# Reading an antibody interface on an ArsR-family regulator

The surface covered by this antibody Fv spans short helices, strands and loops, with nonpolar patches set among many arginines. It belongs to a bacterial DNA-binding transcriptional regulator of the ArsR family.

Target sequence: MTGDVFAALASPVRRELTSLLLSGPRPVNDLAAHFTMSRPSVSEHLRVLRDAGLVTERRHGRRRVYSLEPAPLRELSEWLTPYERFWRERLAGLRDLLDEEDL

Starting design and first lead: VH: EVQLVQSGAEVKKPGESLKISCKGSGYTFTDYAIGWVRQMPGKGLEWMGIIYLYDSIIRYSPSFQGQVTISADKSITTAYLQWSSLKASDTAMYYCARGADLDDLFVFDLWGQGTLVTVSS VL: DIVMTQTPLSSPVTLGQPASISCRSSQSLVSSDGDNFLSWLQQRPGQPPRLLITEASTRFSGVPDRFSGSGAGTDFTLKISRVEAEDVGVYYCMQDYDIPYTFGGGTKVEIK

This is the structural model for those sequences.
Amino acid sequence: MTGDVFAALASPVRRELTSLLLSGPRPVNDLAAHFTMSRPSVSEHLRVLRDAGLVTERRHGRRRVYSLEPAPLRELSEWLTPYERFWRERLAGLRDLLDEEDL
Amino acid sequence: EVQLVQSGAEVKKPGESLKISCKGSGYTFTDYAIGWVRQMPGKGLEWMGIIYLYDSIIRYSPSFQGQVTISADKSITTAYLQWSSLKASDTAMYYCARGADLDDLFVFDLWGQGTLVTVSS
Amino acid sequence: DIVMTQTPLSSPVTLGQPASISCRSSQSLVSSDGDNFLSWLQQRPGQPPRLLITEASTRFSGVPDRFSGSGAGTDFTLKISRVEAEDVGVYYCMQDYDIPYTFGGGTKVEIK
């Protein structure tokens, strides 16, 4: 039901890490620079994201470069879909009230 | 060839400003960091701070915060260390070093030749 | 700040004999994955430092195999199995666990 994706993204640090990777692949140096925690702490967060399938690592020589894997985020999107319909229906009803365009 | 080349030795008086440079060549400059390390005469190494060139994020050692300014010009692959007002205690050798990732570790895998700064009246 | 303490301060060694340098950190440098956030540097007389050892024990590219690193956690050792004239200089440990990055005080290796 709830998978590793939801648990992995419960942390504000891990959400920030995935946000940083939206702009493209990054090595650990670049990711760690955004935080005041120790490098092992950043690496542990990246391990949690990798185990959830949200990031992948690739080596360029001995550099580890992390990339965002968007496919598992579909689980979150699918979970949100009925709530989006709920809100869409409420907003459509509100629009109909406000779209008495003579208002 | 892959190298860091620093600006030449400086002889200054207390109160003067100074900006020394470190030019990286032979590699993709923005893939790495540039750190600055002080070595006072006859003493060991002290990490002063670092610039992470991808996002231009700067971190200082608490001992040097507010004492120096680290910057870079990516268009000419050059990092800088500068003082607004030198003190005699700033007399030292200053190294720039390239900060690299090796697996999950951070290392200084390439060093400049050093810039000797002498501050005396 | 993580304090790095090196011993001895000076290590006079007969040419061809081993040298051993100790580095102790004020806190553990090991991650939960078992990685040790320690490197060793060599500074020959009149030269900039150069990287010798990463992750406590992994020789950097181009470093002769007479250099070896060992240890974990808070206690680390650099060994030179047979000291050569070119090995004269000052050796530093450095931790990359957390900023500020800090160095040991240095150990001078010299030929007696």

All structures and binding effects here are model predictions, so experiments might show something different. Numbering runs sequentially along each chain, and binder residues are labelled heavy or light.

## Round 1

Heavy p.Asp101Asn replaces an aspartate that hydrogen-bonds to target Asn29, touches Arg63 and forms a salt bridge with Arg39. Is it positive, negative or null for predicted affinity?

Result: Strongly negative, most likely. No reliable pose emerges. Asparagine has nearly the same shape, which suggests that the charged carboxylate matters.

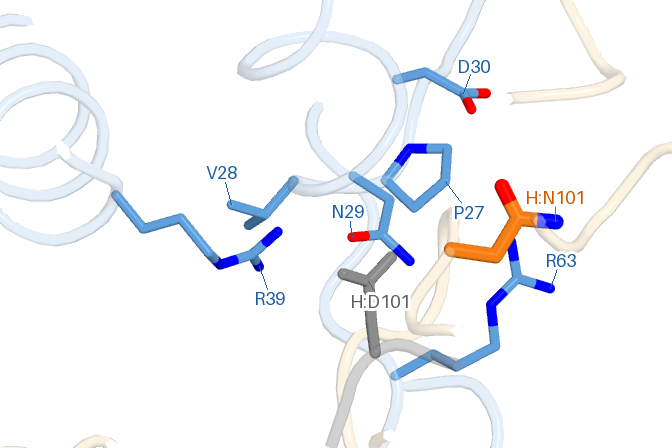
Heavy p.Asp101Asn is overlaid on the earlier pose, old side chain gray and new orange, with target residues including Asn29 and Arg39 blue. Only one of the repeated predictions is pictured each time, with dashes for its possible hydrogen bonds; only those that persist from model to model count as bonds in the text.

## Round 2

Heavy p.Ile57Trp enlarges a CDR-H2 residue resting on target Ala33 and His34. Is the variant predicted to bind more tightly or more loosely than the current lead?

Result: Far more loosely, by prediction. Its placement is uncertain, but the indole may be too bulky here.

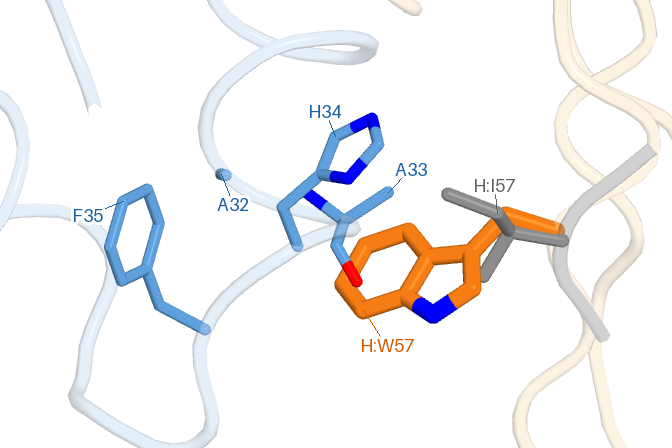
Heavy p.Ile57Trp is overlaid on the earlier pose beside target Ala33 and His34.

## Round 3

Heavy p.Ile57Gln puts a flexible amide where isoleucine meets target Ala33 and His34. Is it harmful or helpful?

Result: Very harmful, the prediction says, and no dependable pose results. Glutamine probably replaces a compact hydrophobic contact poorly.

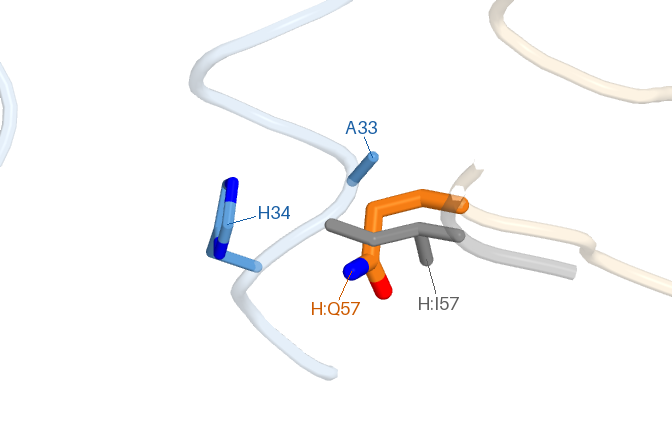
Heavy p.Ile57Gln appears with target Ala33 and His34.

## Round 4

Heavy p.Asp55Trp replaces a CDR-H2 aspartate that pairs with target Arg26 and hydrogen-bonds to His34. Is the effect positive, negative or null?

Result: Positive for predicted affinity, and this becomes the current lead. Tryptophan lies against target Leu20, Arg26, Asp30 and His34, and heavy Asp101 gains contact with target Pro27. The broad packing seems to outweigh losing both old polar bonds, heavy Asp31's salt bridge to target Arg63, and heavy Tyr54's contact with target Asp30.

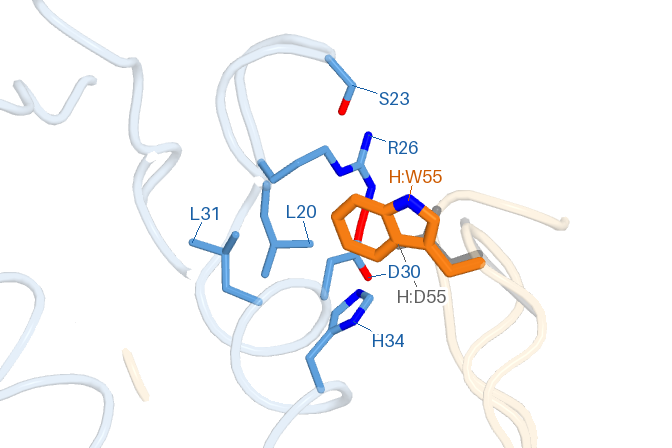
Heavy p.Asp55Trp appears with target Leu20, Arg26, Asp30 and His34.

## Round 5

Heavy p.Asp101Ile replaces the CDR-H3 aspartate, which now touches target Pro27 and Asn29 and hydrogen-bonds to the latter's backbone. Is tighter or looser binding expected?

Result: Much looser binding is expected, with no trustworthy pose. A likely reason is that isoleucine's side chain cannot accept hydrogen bonds.

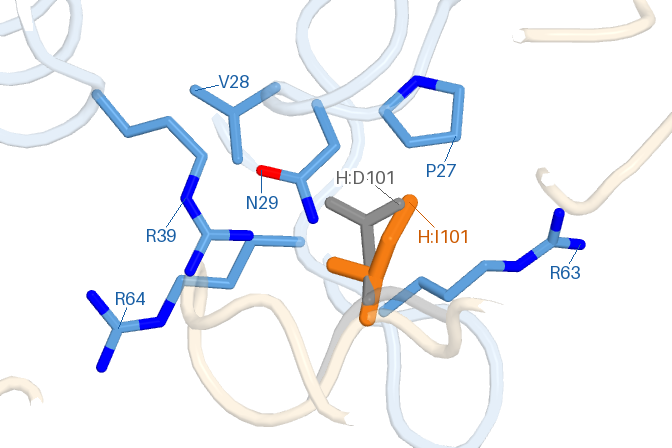
Heavy p.Asp101Ile appears with target Pro27, Asn29 and Arg39.

## Round 6

Heavy p.Ile57Thr shortens the side chain covering target Ala33 and His34. Does it harm or help?

Result: It harms predicted binding. Threonine keeps target Ala33 but loses His34, although heavy Tyr54 gains a hydrogen bond to the target Ser23 backbone. Its isoleucine-like branching may explain why it costs less than tryptophan or glutamine.

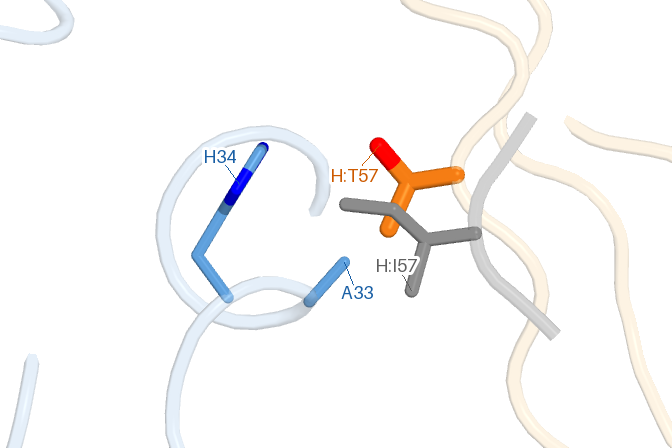
Heavy p.Ile57Thr appears with target Ala33 and His34.

## Round 7

Heavy p.Tyr54Gly removes a ring lying against target Arg26, while heavy p.Ala100Leu enlarges a residue with no lasting target contact. Is the pair positive, negative or null?

Result: Strongly negative in the prediction, leaving the pose unresolved. Lost packing or crowding in CDR-H3 could each be responsible.

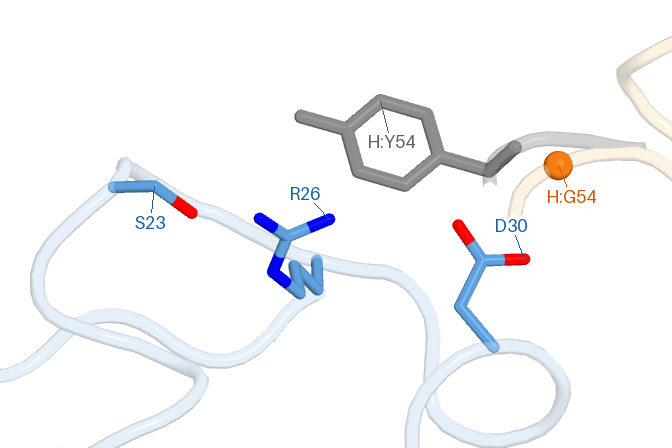
Heavy p.Tyr54Gly appears with target Ser23, Arg26 and Asp30.

## Round 8

Heavy p.Tyr52Phe removes the hydroxyl from a ring touching target Ala33, and heavy p.Leu105Tyr changes a residue grazing target Arg39. Does modelled binding tighten or loosen?

Result: Neither; it is modelled to bind about as well, and the current lead stays. Heavy Phe52 meets target Asn29 and Ala33, while heavy Tyr105 remains peripheral. Heavy Trp55 reaches target Leu31, but heavy Arg59 loses its hydrogen bond to the target Ala33 backbone. These changes may cancel.

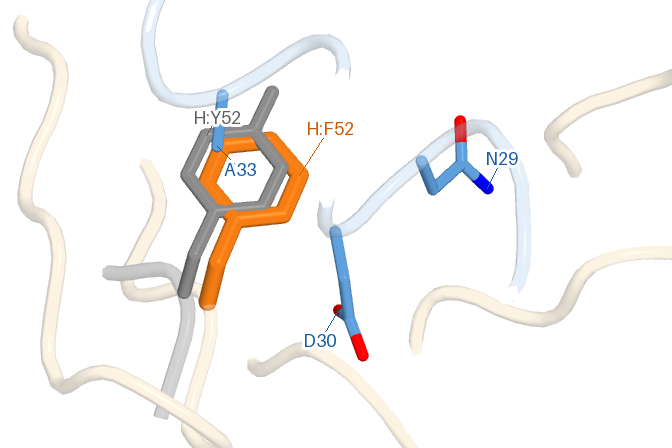
Heavy p.Tyr52Phe appears with target Asn29, Asp30 and Ala33.

## Round 9

Heavy p.Ile57Tyr alters the contact with target Ala33 and His34, and light p.Thr58Glu changes a CDR-L2 residue brushing target Arg62. Is the pair harmful or helpful?

Result: Very harmful, as computed, with no credible pose. An oversized ring at heavy position 57 would echo round 2, though the glutamate may contribute.

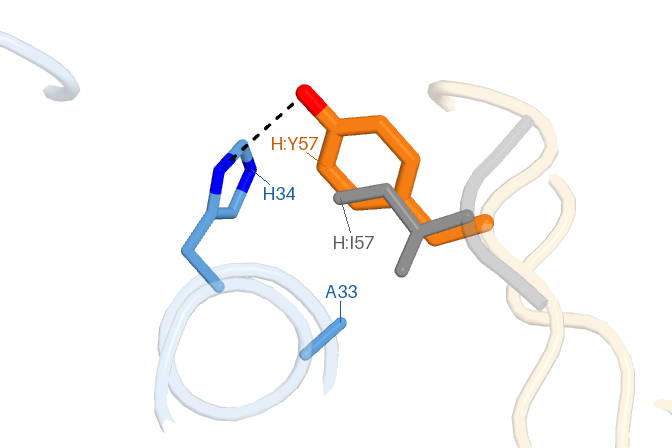
Heavy p.Ile57Tyr appears with target Ala33 and His34.

## Round 10

Heavy p.Trp55Asn removes the ring spanning target Leu20, Arg26, Asp30 and His34. Heavy p.Phe106Arg replaces one against target Asn29 and Arg39. Do they rate as positive, negative or null?

Result: Strongly negative for predicted affinity. The pose is uncertain, and lost packing, repulsion from target Arg39, or both could be the cause.

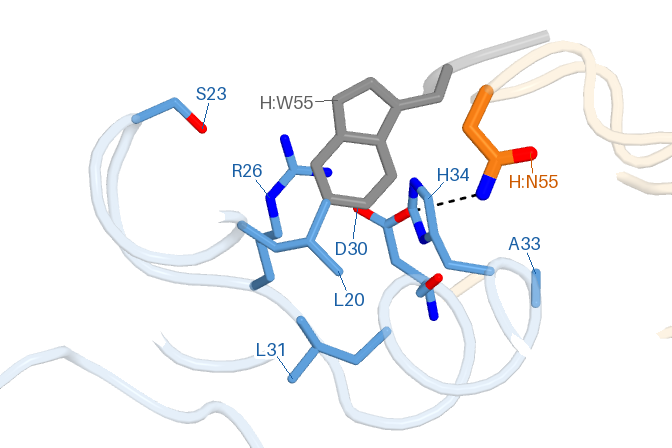
Heavy p.Trp55Asn appears with target Leu20, Arg26, Asp30 and His34.

## Round 11

Heavy p.Asp101Ser shortens the residue that touches target Pro27 and bonds to the Asn29 backbone. Is predicted binding tighter or looser?

Result: Far looser, by prediction, without a reliable pose. A small neutral hydroxyl apparently cannot stand in for the carboxylate.

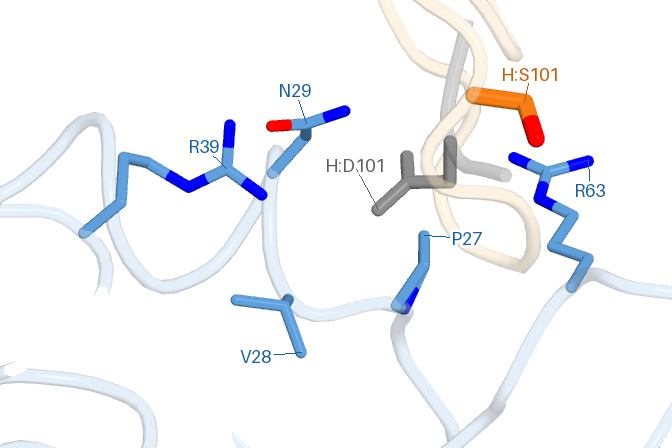
Heavy p.Asp101Ser is overlaid on the earlier pose near target Pro27, Asn29 and Arg39.

## Round 12

Heavy p.Phe106Leu puts a smaller hydrophobic residue where a CDR-H3 ring meets target Asn29 and Arg39. Is it harmful or helpful?

Result: Helpful, the prediction says, and the edit joins the current lead. Leucine keeps both contacts. New hydrogen bonds link heavy Tyr32 to target Arg63 and heavy Asp101 to the target Val28 backbone, while light Asp96 gains a salt bridge with target Arg39. Less bulk may let these neighbours settle closer.

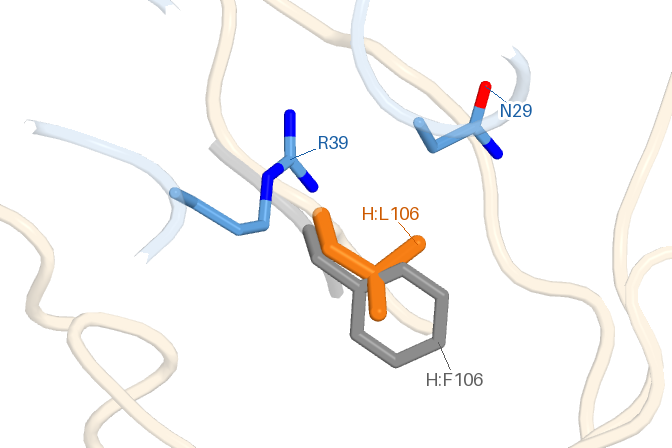
Heavy p.Phe106Leu appears with target Asn29 and Arg39.

## Round 13

Light p.Thr54Arg replaces a framework threonine hydrogen-bonded to target Arg62. Is the effect positive, negative or null?

Result: Strongly negative for computed affinity. The new arginine finds no stable target partner, heavy Tyr32 loses its bond to target Arg63, and heavy Leu106 leaves target Asn29. Repulsion from target Arg62 is a plausible cause.

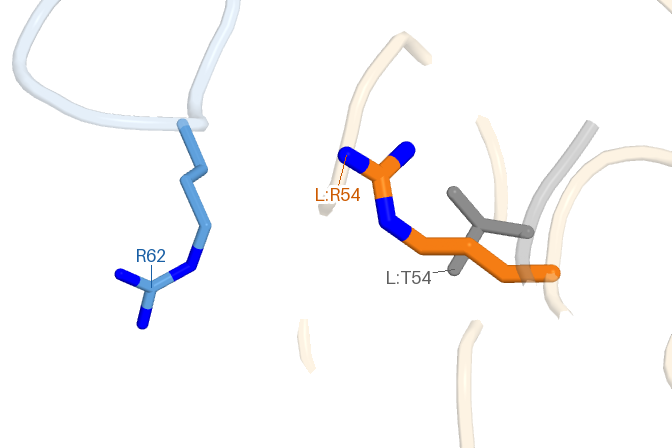
Light p.Thr54Arg appears with target Arg62.

## Round 14

Heavy p.Asp101Ser returns on the updated lead, where aspartate touches target Pro27, bonds to the Val28 and Asn29 backbones and pairs with Arg39. Is tighter or looser binding expected?

Result: Much looser binding is again expected, and the pose is unresolved. Serine probably lacks the reach and charge to maintain this network.

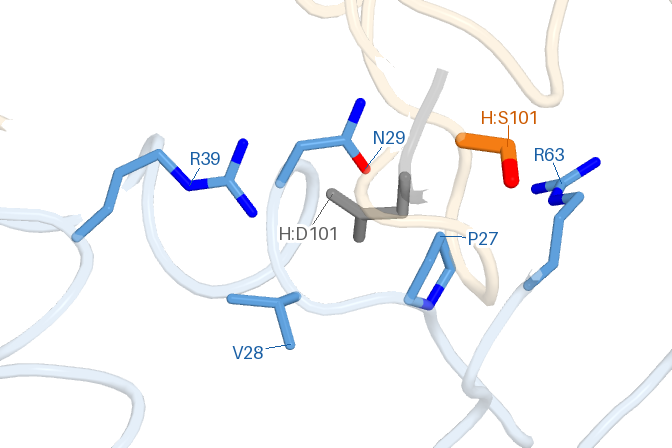
Heavy p.Asp101Ser is overlaid on the earlier pose near target Val28, Asn29 and Arg39.

## Round 15

Heavy p.Gly99Ala changes a residue skimming target Asn29, and heavy p.Leu102Tyr changes one resting on target Arg62. Do they harm or help?

Result: They help predicted binding, and both enter the current lead. Each keeps its predecessor's contact. Target Asn29 gains hydrogen bonds with heavy Asp101 and the heavy Ala100 backbone, and heavy Tyr54 regains target Asp30. Target Arg62 loses packing with heavy Asp103 and its bond to light Thr54, while target Arg63 loses its bond to heavy Tyr32. Alanine may steady the loop, or tyrosine may suit the arginine better, but neither edit is tested alone.

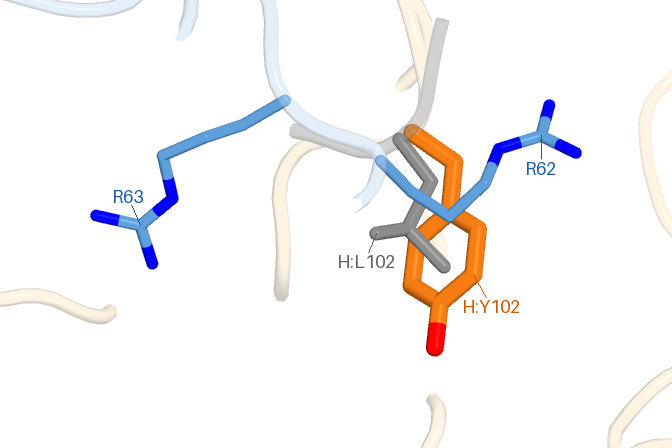
Heavy p.Leu102Tyr appears with target Arg62 and Arg63.

## Round 16

Heavy p.Ala33Pro changes a CDR-H1 residue without a consistent target contact. Is it positive, negative or null for predicted affinity?

Result: Null, most likely, so the current lead stays. Proline touches target Asn29, but the contacts do not explain why this brings no gain.

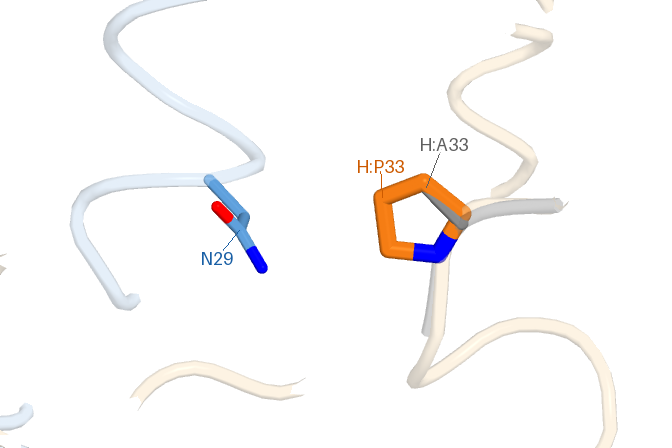
Heavy p.Ala33Pro appears with target Asn29.

## Round 17

Heavy p.Asp101Gly removes a side chain engaging target Pro27, Val28, Asn29, Arg39 and Arg63. Heavy p.Leu106Phe restores the ring where leucine meets target Asn29 and Arg39. Does modelled binding tighten or loosen?

Result: Modelled binding loosens greatly, with no dependable pose. Earlier rounds suggest that both the lost carboxylate and the restored bulk contribute, in unknown shares.

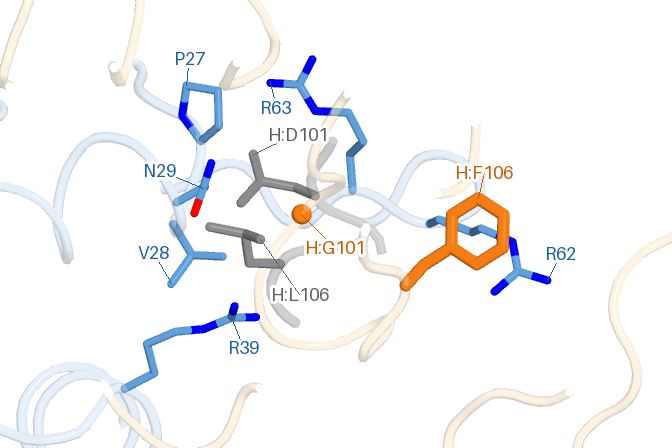
Heavy p.Asp101Gly and p.Leu106Phe appear with target Val28, Asn29, Arg39 and Arg63.

## What this target wants from a binder

The best design comes from round 15 and carries heavy p.Asp55Trp, p.Gly99Ala, p.Leu102Tyr and p.Phe106Leu. It is predicted to bind far better than the start, with moderate confidence in the interface.

Final design: VH: EVQLVQSGAEVKKPGESLKISCKGSGYTFTDYAIGWVRQMPGKGLEWMGIIYLYWSIIRYSPSFQGQVTISADKSITTAYLQWSSLKASDTAMYYCARAADYDDLLVFDLWGQGTLVTVSS VL: DIVMTQTPLSSPVTLGQPASISCRSSQSLVSSDGDNFLSWLQQRPGQPPRLLITEASTRFSGVPDRFSGSGAGTDFTLKISRVEAEDVGVYYCMQDYDIPYTFGGGTKVEIK

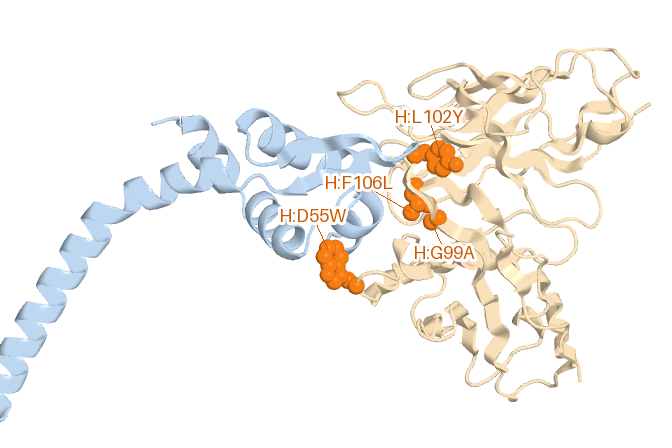
The final complex shows the target pale blue and the binder pale orange, with side chains that differ from the start as orange spheres.

The predictions favor acidic residues facing the target's arginines. Heavy Asp101 is the clearest case, linking target Arg39 with the Val28 and Asn29 backbones, and every variant lacking it fares far worse. Heavy Asp103 and Asp104 and light Asp33, Asp35, Glu55 and Asp96 also form salt bridges, though no round tests them.

For packing, the predictions favor a broad tryptophan at heavy 55, a compact isoleucine at heavy 57, and leucine over phenylalanine at heavy 106. Heavy Ala99 and Tyr102 are supported only as a pair. The changes to avoid, on these predictions, are replacing heavy Asp101, placing bulky or polar residues at heavy 57, and adding positive charge near target Arg62.